Side-chain swaps in a minibinder against a Bacillota SH3 domain-containing protein

Target, an SH3 domain-containing protein from Bacillota: MKYIVMKSHVSNYPDPICLDEGDFVSIGEKYKGPENWDGWVYCSEEKYKRKGWVPEQIISKRTDGSGAIIKRYTAKELNVSSGEILIGLEELNGWLWCEKIDGEVGWVPKEKLRRN

Starting binder, 66 residues: QNIEDMSPAQIRRHIRALERLRRSRDPAVRRARRLALAGYRRLLRNPGAQVPPPLRSAINDFLQEQ

Predicted complex (target, then binder):
């Protein structure tokens, strides 16, 4: 689905967390945004020693208090300029997973986009 | 300026700037102000705090506008 960038976005993360389905994480702080539907969990993973906020709906809480990742996720964001056309692929917690014309993919805040 | 590198004095300055803004008629602008304030207040309470994505984005957008 095509979107047009209404306001530029610069990535907030130089080294974003990246998780595969079946990865285990330590569960840290939980954050519920001002909107009731955007839940985030601060997670740590041991393979690459990365930490980051992960949408709560892709974490399955285990009995030992850790989490299992149920869907591949990265916090990678796109740098985009006003007027760019993007292909929107998936939405989580008010962010849209997008593809640029050059094939680069990443998250963009949906509020900076308009359906084209 | 990097969020992780801000001093308490810089954070307080940004909070004051946001607080003195006149209330916008645009709900998106009001939401952005509310989120940036929440993020800065989190950092003021704990300078090493992990800032959740919507707050971090709002702070970074505000910093680029300064």
């Amino acid at each position: 689905m095509k979107y047009i960038v209404m306001k530029s976005h610069v990535s907030n993360y130089p080294d974003p967390i990246c998780l595969d389905e079946g990865d285990f994480v330590s569960i840290g702080e939980k954050y519920k945004g001002p909107e009731n539907w955007d839940g985030w969990v601060y997670c740590s993973e041991e393979k690459y020693k990365r930490k980051g906020w992960v949408p709560e709906q892709i974490i399955s809480k285990r009995t030992d208090g850790s989490g299992a990742i149920i869907k591949r996720y990265t916090a990678k964001e796109l740098n985009v300029s006003s007027g760019e056309i993007l292909i929107g692929l998936e939405e989580l917690n008010g962010w849209l997973w997008c593809e640029k014309i050059d094939g680069e993919v990443g998250w963009v805040p949906k509020e900076k986009l308009r359906r084209n | 300026q990097n969020i992780e590198d801000m001093s308490p004095a810089q954070i307080r300055r940004h909070i004051r700037a946001l607080e003195r803004l006149r209330r916008s008629r645009d709900p998106a602008v009001r939401r952005a102000r509310r989120l940036a304030l929440a993020g800065y207040r989190r950092l003021l309470r704990n300078p090493g705090a992990q800032v959740p994505p919507p707050l971090r984005s709002a702070i970074n957008d505000f910093l680029q506008e300064q």

The site comprised aromatic target residues, including Tyr31, Trp40, Tyr42, Trp53 and Trp95, together with the acidic Glu29, Glu35 and Glu111 and the basic Lys7 and Lys112. The starting binder met it with its second helix, its third helix and the loop between them. All structures and outcomes below were computed rather than measured. Each step made one swap in the parent sequence, the best design up to that point.

Step 1. With P53M, in the binder's third helix, predicted binding fell sharply. Pro53 had rested against target Trp40, Trp53 and Trp95. Methionine reached Trp107 but left Trp53, while binder Pro54 lost Trp40 and Gln50 lost its hydrogen bond to Tyr42. The longer side chain probably disturbed the fit of the whole segment.

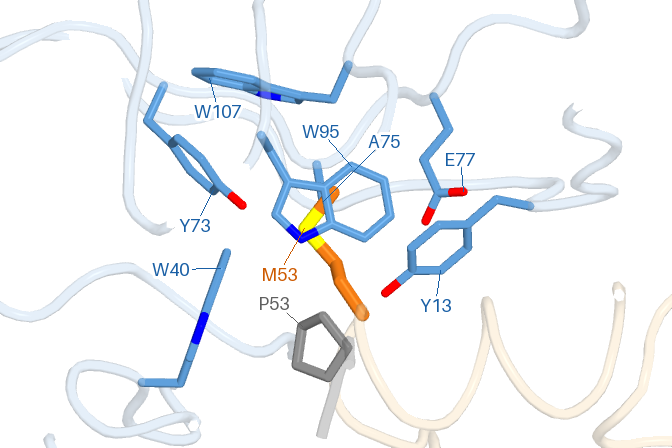
P53M near target Trp40, Trp95 and Trp107, with the old side chain in gray, the new one in orange and target residues in blue. Throughout, dashed lines are the polar contacts of just the one model drawn; the text follows the consensus of the predictions, so the two can differ.

Step 2. D61S, further along that helix, strongly destabilized the modelled complex. Binder Asp61 had formed a salt bridge with target Lys112, whereas serine only grazed Lys7 and Lys112. A new hydrogen bond from binder Gln64 to target Ser8 apparently could not replace the charge pair.

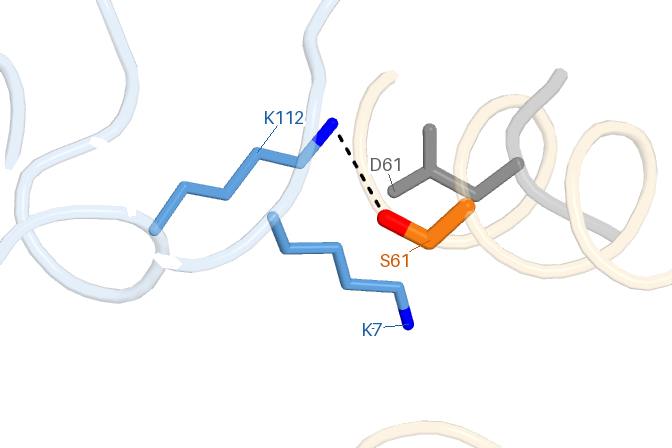
D61S with target Lys7 and Lys112.

Step 3. The N60R variant, also changed in the third helix, was expected to bind less tightly than the parent sequence. Arginine kept the hydrogen bond that Asn60 had made to target Asn12 and added one to the Ser11 backbone. However, binder Asp61 now lay near the like-charged target Glu111, a possible cost.

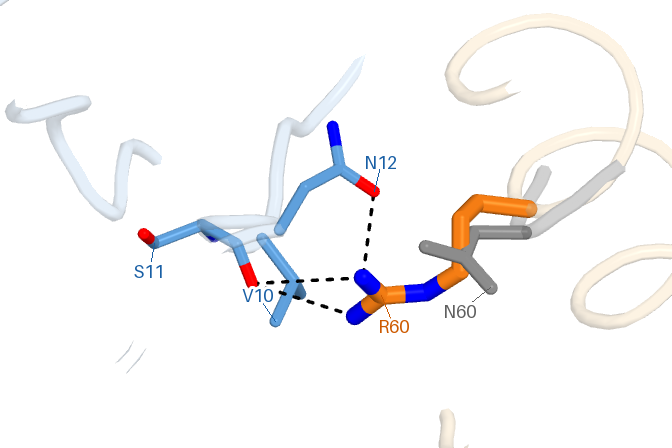
N60R with target Val10, Ser11 and Asn12.

Step 4. With N60K, at the same position, predicted binding went down. Lysine also kept the bond to target Asn12 and added one to the Val10 backbone, so the contacts did not explain the loss. Both results suggested that a long, positive side chain suited this spot less than a short, neutral amide.

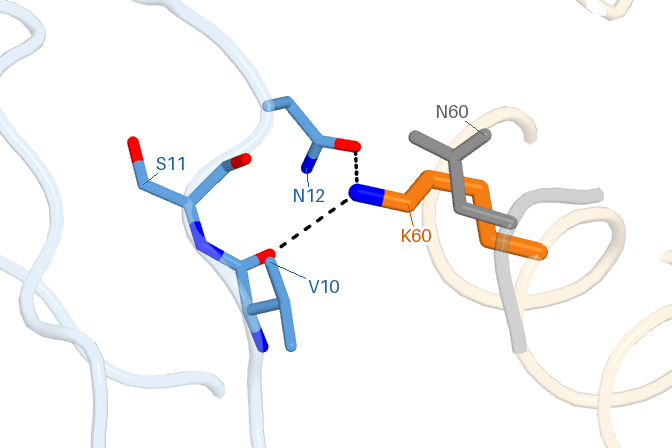
N60K with target Val10, Ser11 and Asn12.

Step 5. P54K, near the start of the third helix, greatly destabilized the predicted complex. Binder Pro54 had lain against target Trp40, and with lysine no reliable binding mode emerged. The swap probably cost both a ring-to-ring contact and the backbone rigidity that proline supplies.

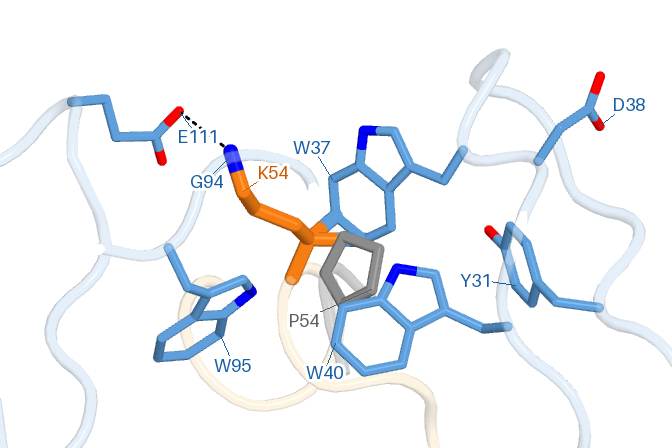
P54K near target Trp37, Trp40 and Trp95.

Step 6. The Q50I variant, changed in the binder's loop, was predicted to bind far less tightly than the parent sequence. Gln50 had hydrogen-bonded to target Tyr42 and leaned on Tyr42 and Trp53. The variant could not be placed with confidence, perhaps because branched isoleucine lacked glutamine's reach and polar tip.

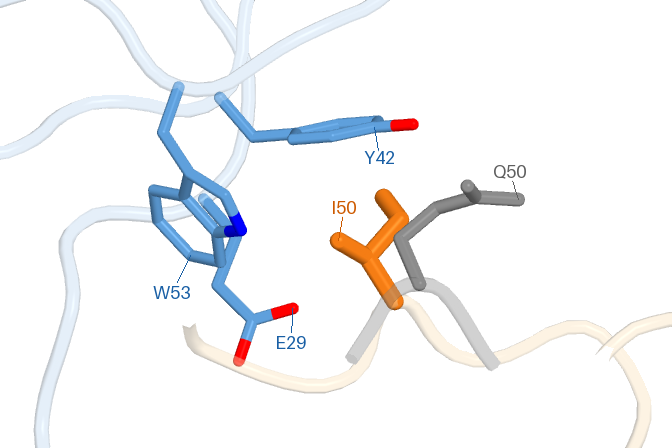
Q50I with target Glu29, Tyr42 and Trp53.

Step 7. With Q50R, computed binding declined. Arginine stayed against target Tyr42, gained a salt bridge to Glu29 and made a backbone hydrogen bond to Trp53. It gave up the hydrogen bond to Tyr42 and the packing on Trp53, and binder Leu35 left target Pro34. Its length and polarity may have made it less damaging than isoleucine, though still inferior to glutamine.

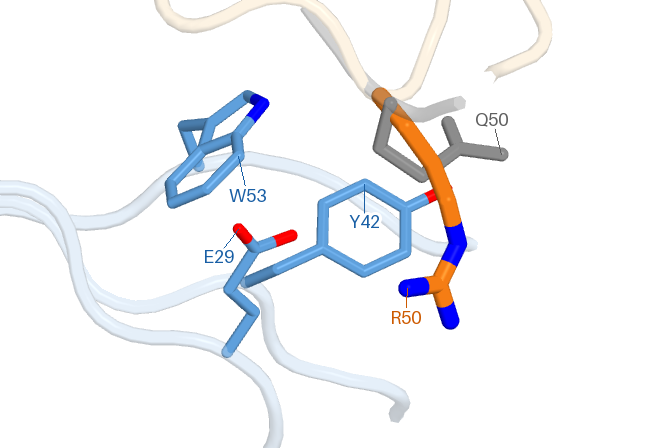
Q50R with target Glu29, Tyr42 and Trp53.

Step 8. R42A, in the second helix, severely destabilized the modelled complex. Binder Arg42 had formed a salt bridge with target Glu29. Without it the binder adopted a different pose, with alanine against target Trp53, suggesting that the charge pair had helped set its orientation.

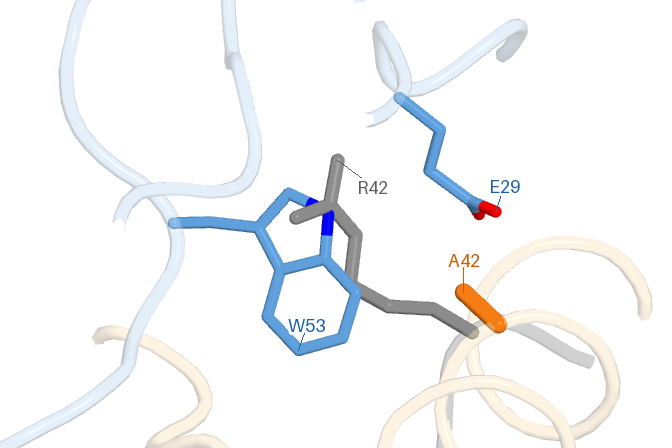
R42A with target Glu29 and Trp53, the old binder laid onto the new pose.

Step 9. The P52K variant, changed at the end of the loop, was expected to bind much more weakly than the parent sequence. Binder Pro52 had nestled against target Tyr31 and Trp53, and the lysine variant had no dependable placement. A long, charged side chain was probably hard to accommodate among these rings.

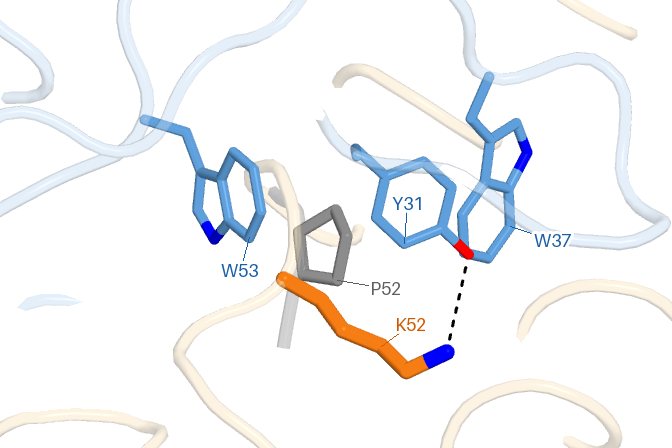
P52K with target Tyr31, Trp37 and Trp53.

Step 10. With L35R, in the second helix, predicted binding went up. Binder Leu35 had touched target Pro34, whereas arginine formed salt bridges with target Glu35 and Glu111. Binder Arg31 lost its own bridge to Glu35, but a positive charge here seemed to suit the acidic patch better than a hydrocarbon. L35R was carried forward into the parent sequence.

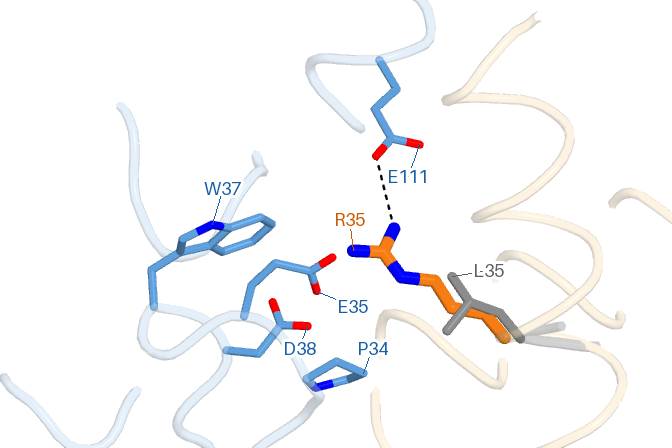
L35R near target Pro34, Glu35 and Glu111.

Step 11. R42D, in the same helix, strongly destabilized the predicted complex, leaving no credible pose. It put a negative charge where binder Arg42 had paired with target Glu29, presumably turning attraction into repulsion. As with alanine, the positive partner for Glu29 was gone.

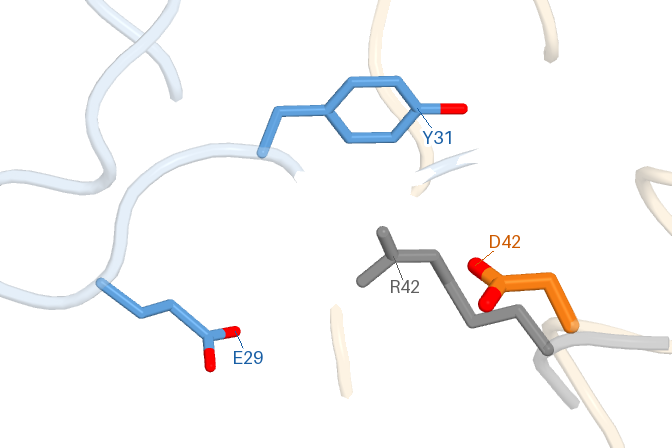
R42D with target Glu29 and Tyr31.

Step 12. The P53M variant of the new parent sequence was predicted to bind far less tightly. Methionine kept target Trp40 and reached Ala75, Glu77, Trp95 and Trp107, but again abandoned the proline's contact with Trp53. The pose shifted, binder Gln50 lost its hold on target Tyr42, and Arg31 lost Glu111. The wider reach apparently came at the expense of neighboring contacts.

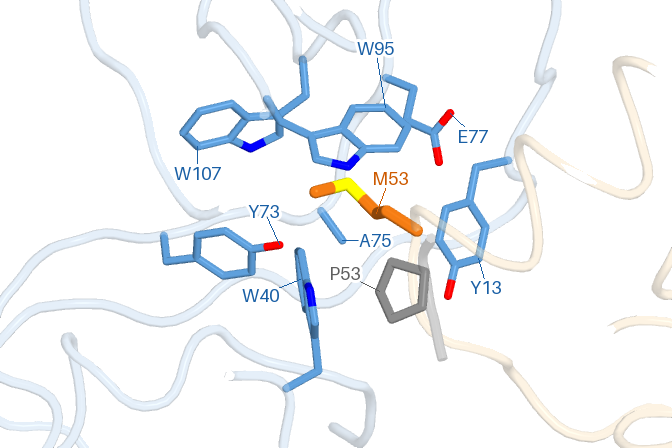
P53M near target Trp40, Glu77, Trp95 and Trp107.

Step 13. With P52V, in the loop, computed binding rose. Valine kept the proline's contacts with target Tyr31 and Trp53 and added Trp37 and Trp40. The pose shifted, bringing binder Asn2 and Glu4 into hydrogen bonds with the backbone of target Val10 and Asn12, respectively. Binder Arg31 and Arg35 lost their bridges to Glu111, and Gln50 its hydrogen bond to Tyr42. Unlike lysine, compact, nonpolar valine seemed to fill the aromatic pocket well. P52V joined L35R in the parent sequence.

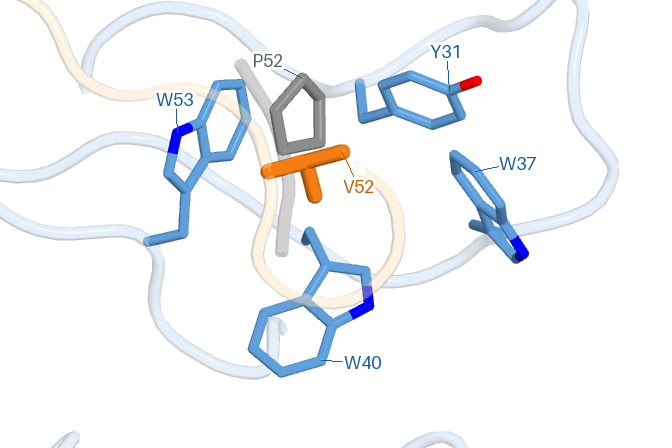
P52V with target Tyr31, Trp37, Trp40 and Trp53.

Step 14. S57W, in the third helix, greatly destabilized the modelled complex. Binder Ser57 had sat against target Trp95, and no trustworthy arrangement was found with tryptophan. There was probably too little room for so large a ring.

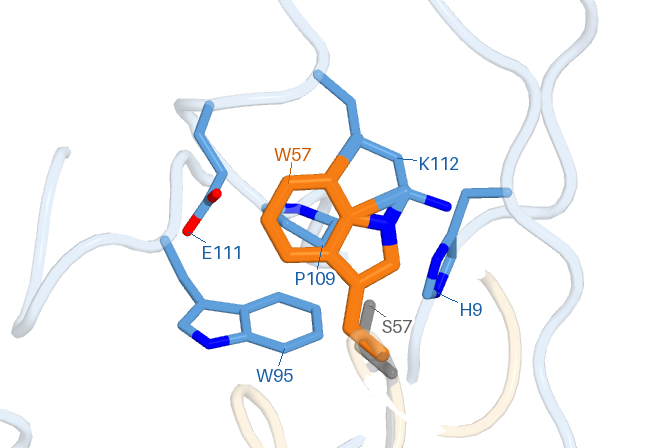
S57W near target Trp95, Pro109 and Lys112.

Step 15. The V51A variant, changed in the loop, was expected to bind much less tightly than the parent sequence. Binder Val51 had hydrogen-bonded to target Trp53 through its backbone, which alanine could also do, so the contacts did not explain why the pose became uncertain. Valine's branched side chain may have helped hold the loop in shape.

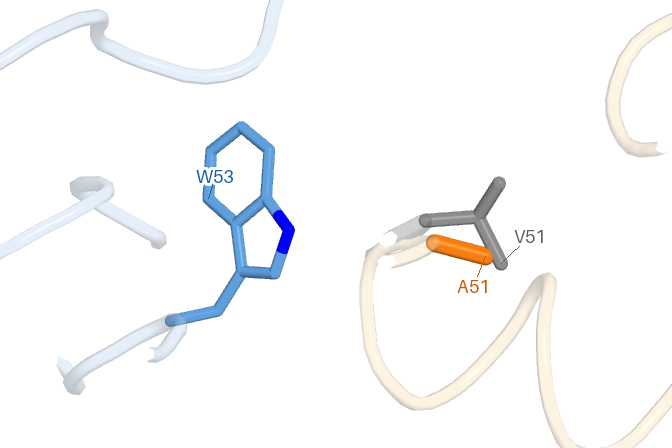
V51A with target Trp53.

Step 16. With E4R, near the binder's N-terminus, predicted binding dropped steeply. Glu4 had lain against target Asn12 and hydrogen-bonded to its backbone, and the variant could not be positioned reliably. Arginine, a hydrogen-bond donor of opposite charge, probably could not stand in for the carboxylate.

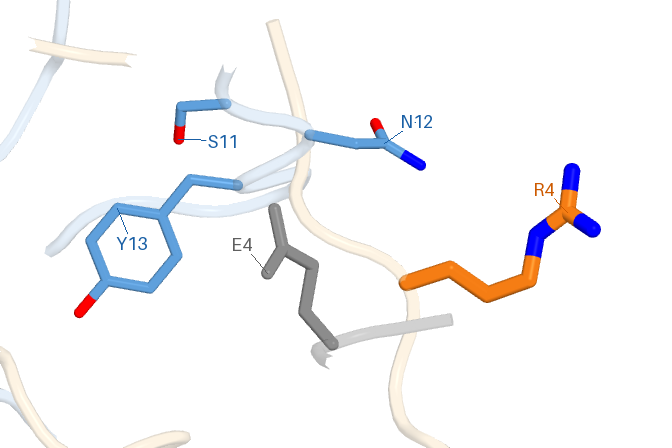
E4R with target Ser11, Asn12 and Tyr13, the variant laid onto the earlier design's pose.

Step 17. P53G, in the third helix, severely destabilized the computed complex, and no convincing pose remained. Glycine removed the binder ring that had fitted among target Trp40, Trp53 and Trp95, and probably loosened the backbone. Together with the methionine results, this pointed to a need for proline's compact, rigid shape.

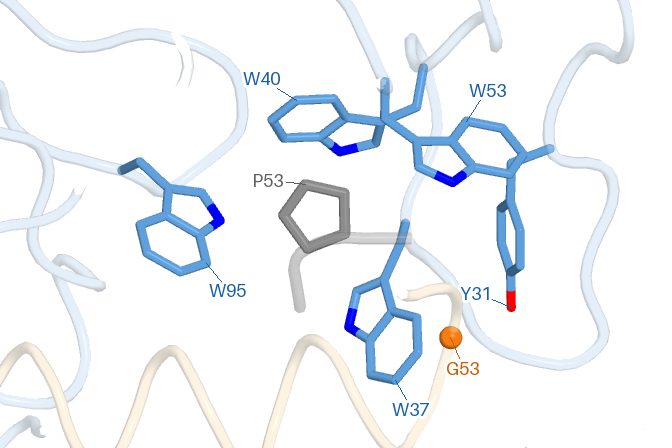
P53G near target Trp40, Trp53 and Trp95, the variant laid onto the earlier design's pose.

Step 18. The L55V variant, changed in the same helix, was predicted to bind far more weakly than the parent sequence. Binder Leu55 had rested on target Trp37, and with valine the placement was unresolved. Valine is shorter and less suited to helices, and either property could have mattered.

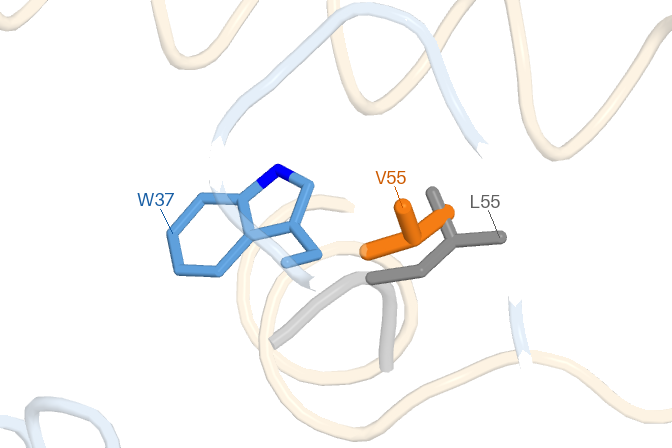
L55V with target Trp37.

Step 19. With Q64E, near the binder's C-terminus, predicted binding decreased. Gln64 had only brushed target Ser8 and Val10, and glutamate made no lasting contact. Binder Asn2 and Glu4 also lost their contacts with target Val10 and Asn12, suggesting that the added charge unsettled this edge of the interface.

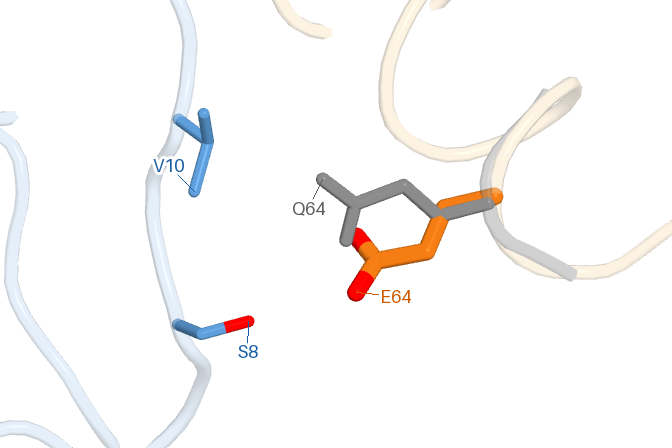
Q64E with target Ser8 and Val10.

The best design carried L35R and P52V. Its interface was modelled with confidence, and it was predicted to bind more tightly than the starting binder.

Final binder: QNIEDMSPAQIRRHIRALERLRRSRDPAVRRARRRALAGYRRLLRNPGAQVVPPLRSAINDFLQEQ

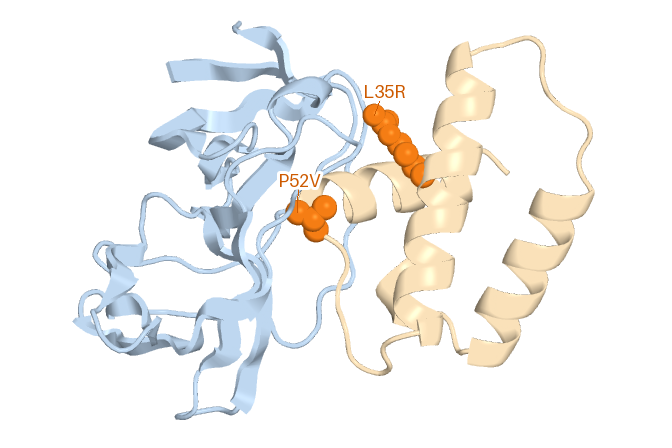
The whole final complex, with the target in pale blue, the binder in pale orange and the side chains that differ from the start as orange spheres.

Overall, the predictions favored a snug, nonpolar segment against the target's Tyr31, Trp37, Trp40, Trp53 and Trp95. On the binder, this meant valine at 52, prolines at 53 and 54, leucine at 55 and a small serine at 57. Just before that segment, they favored Val51 and the neutral, polar Gln50, which in the final model hydrogen-bonded to target Tyr13 and packed against Tyr42.

Around this core, the predictions favored complementary charges: binder Arg42 for target Glu29, binder Arg35 for target Glu35, and binder Asp61 for target Lys7 and Lys112. Near target residues 8 to 12, they preferred Glu4 and neutral amides at binder positions 60 and 64. They disfavored lysine at 52 or 54, added bulk at 53 or 57, smaller side chains at 51, 53 or 55, and loss of the charge at 42 or 61. Extra contacts alone, as seen with methionine at 53 and the basic residues at 60, were not enough to improve predicted binding.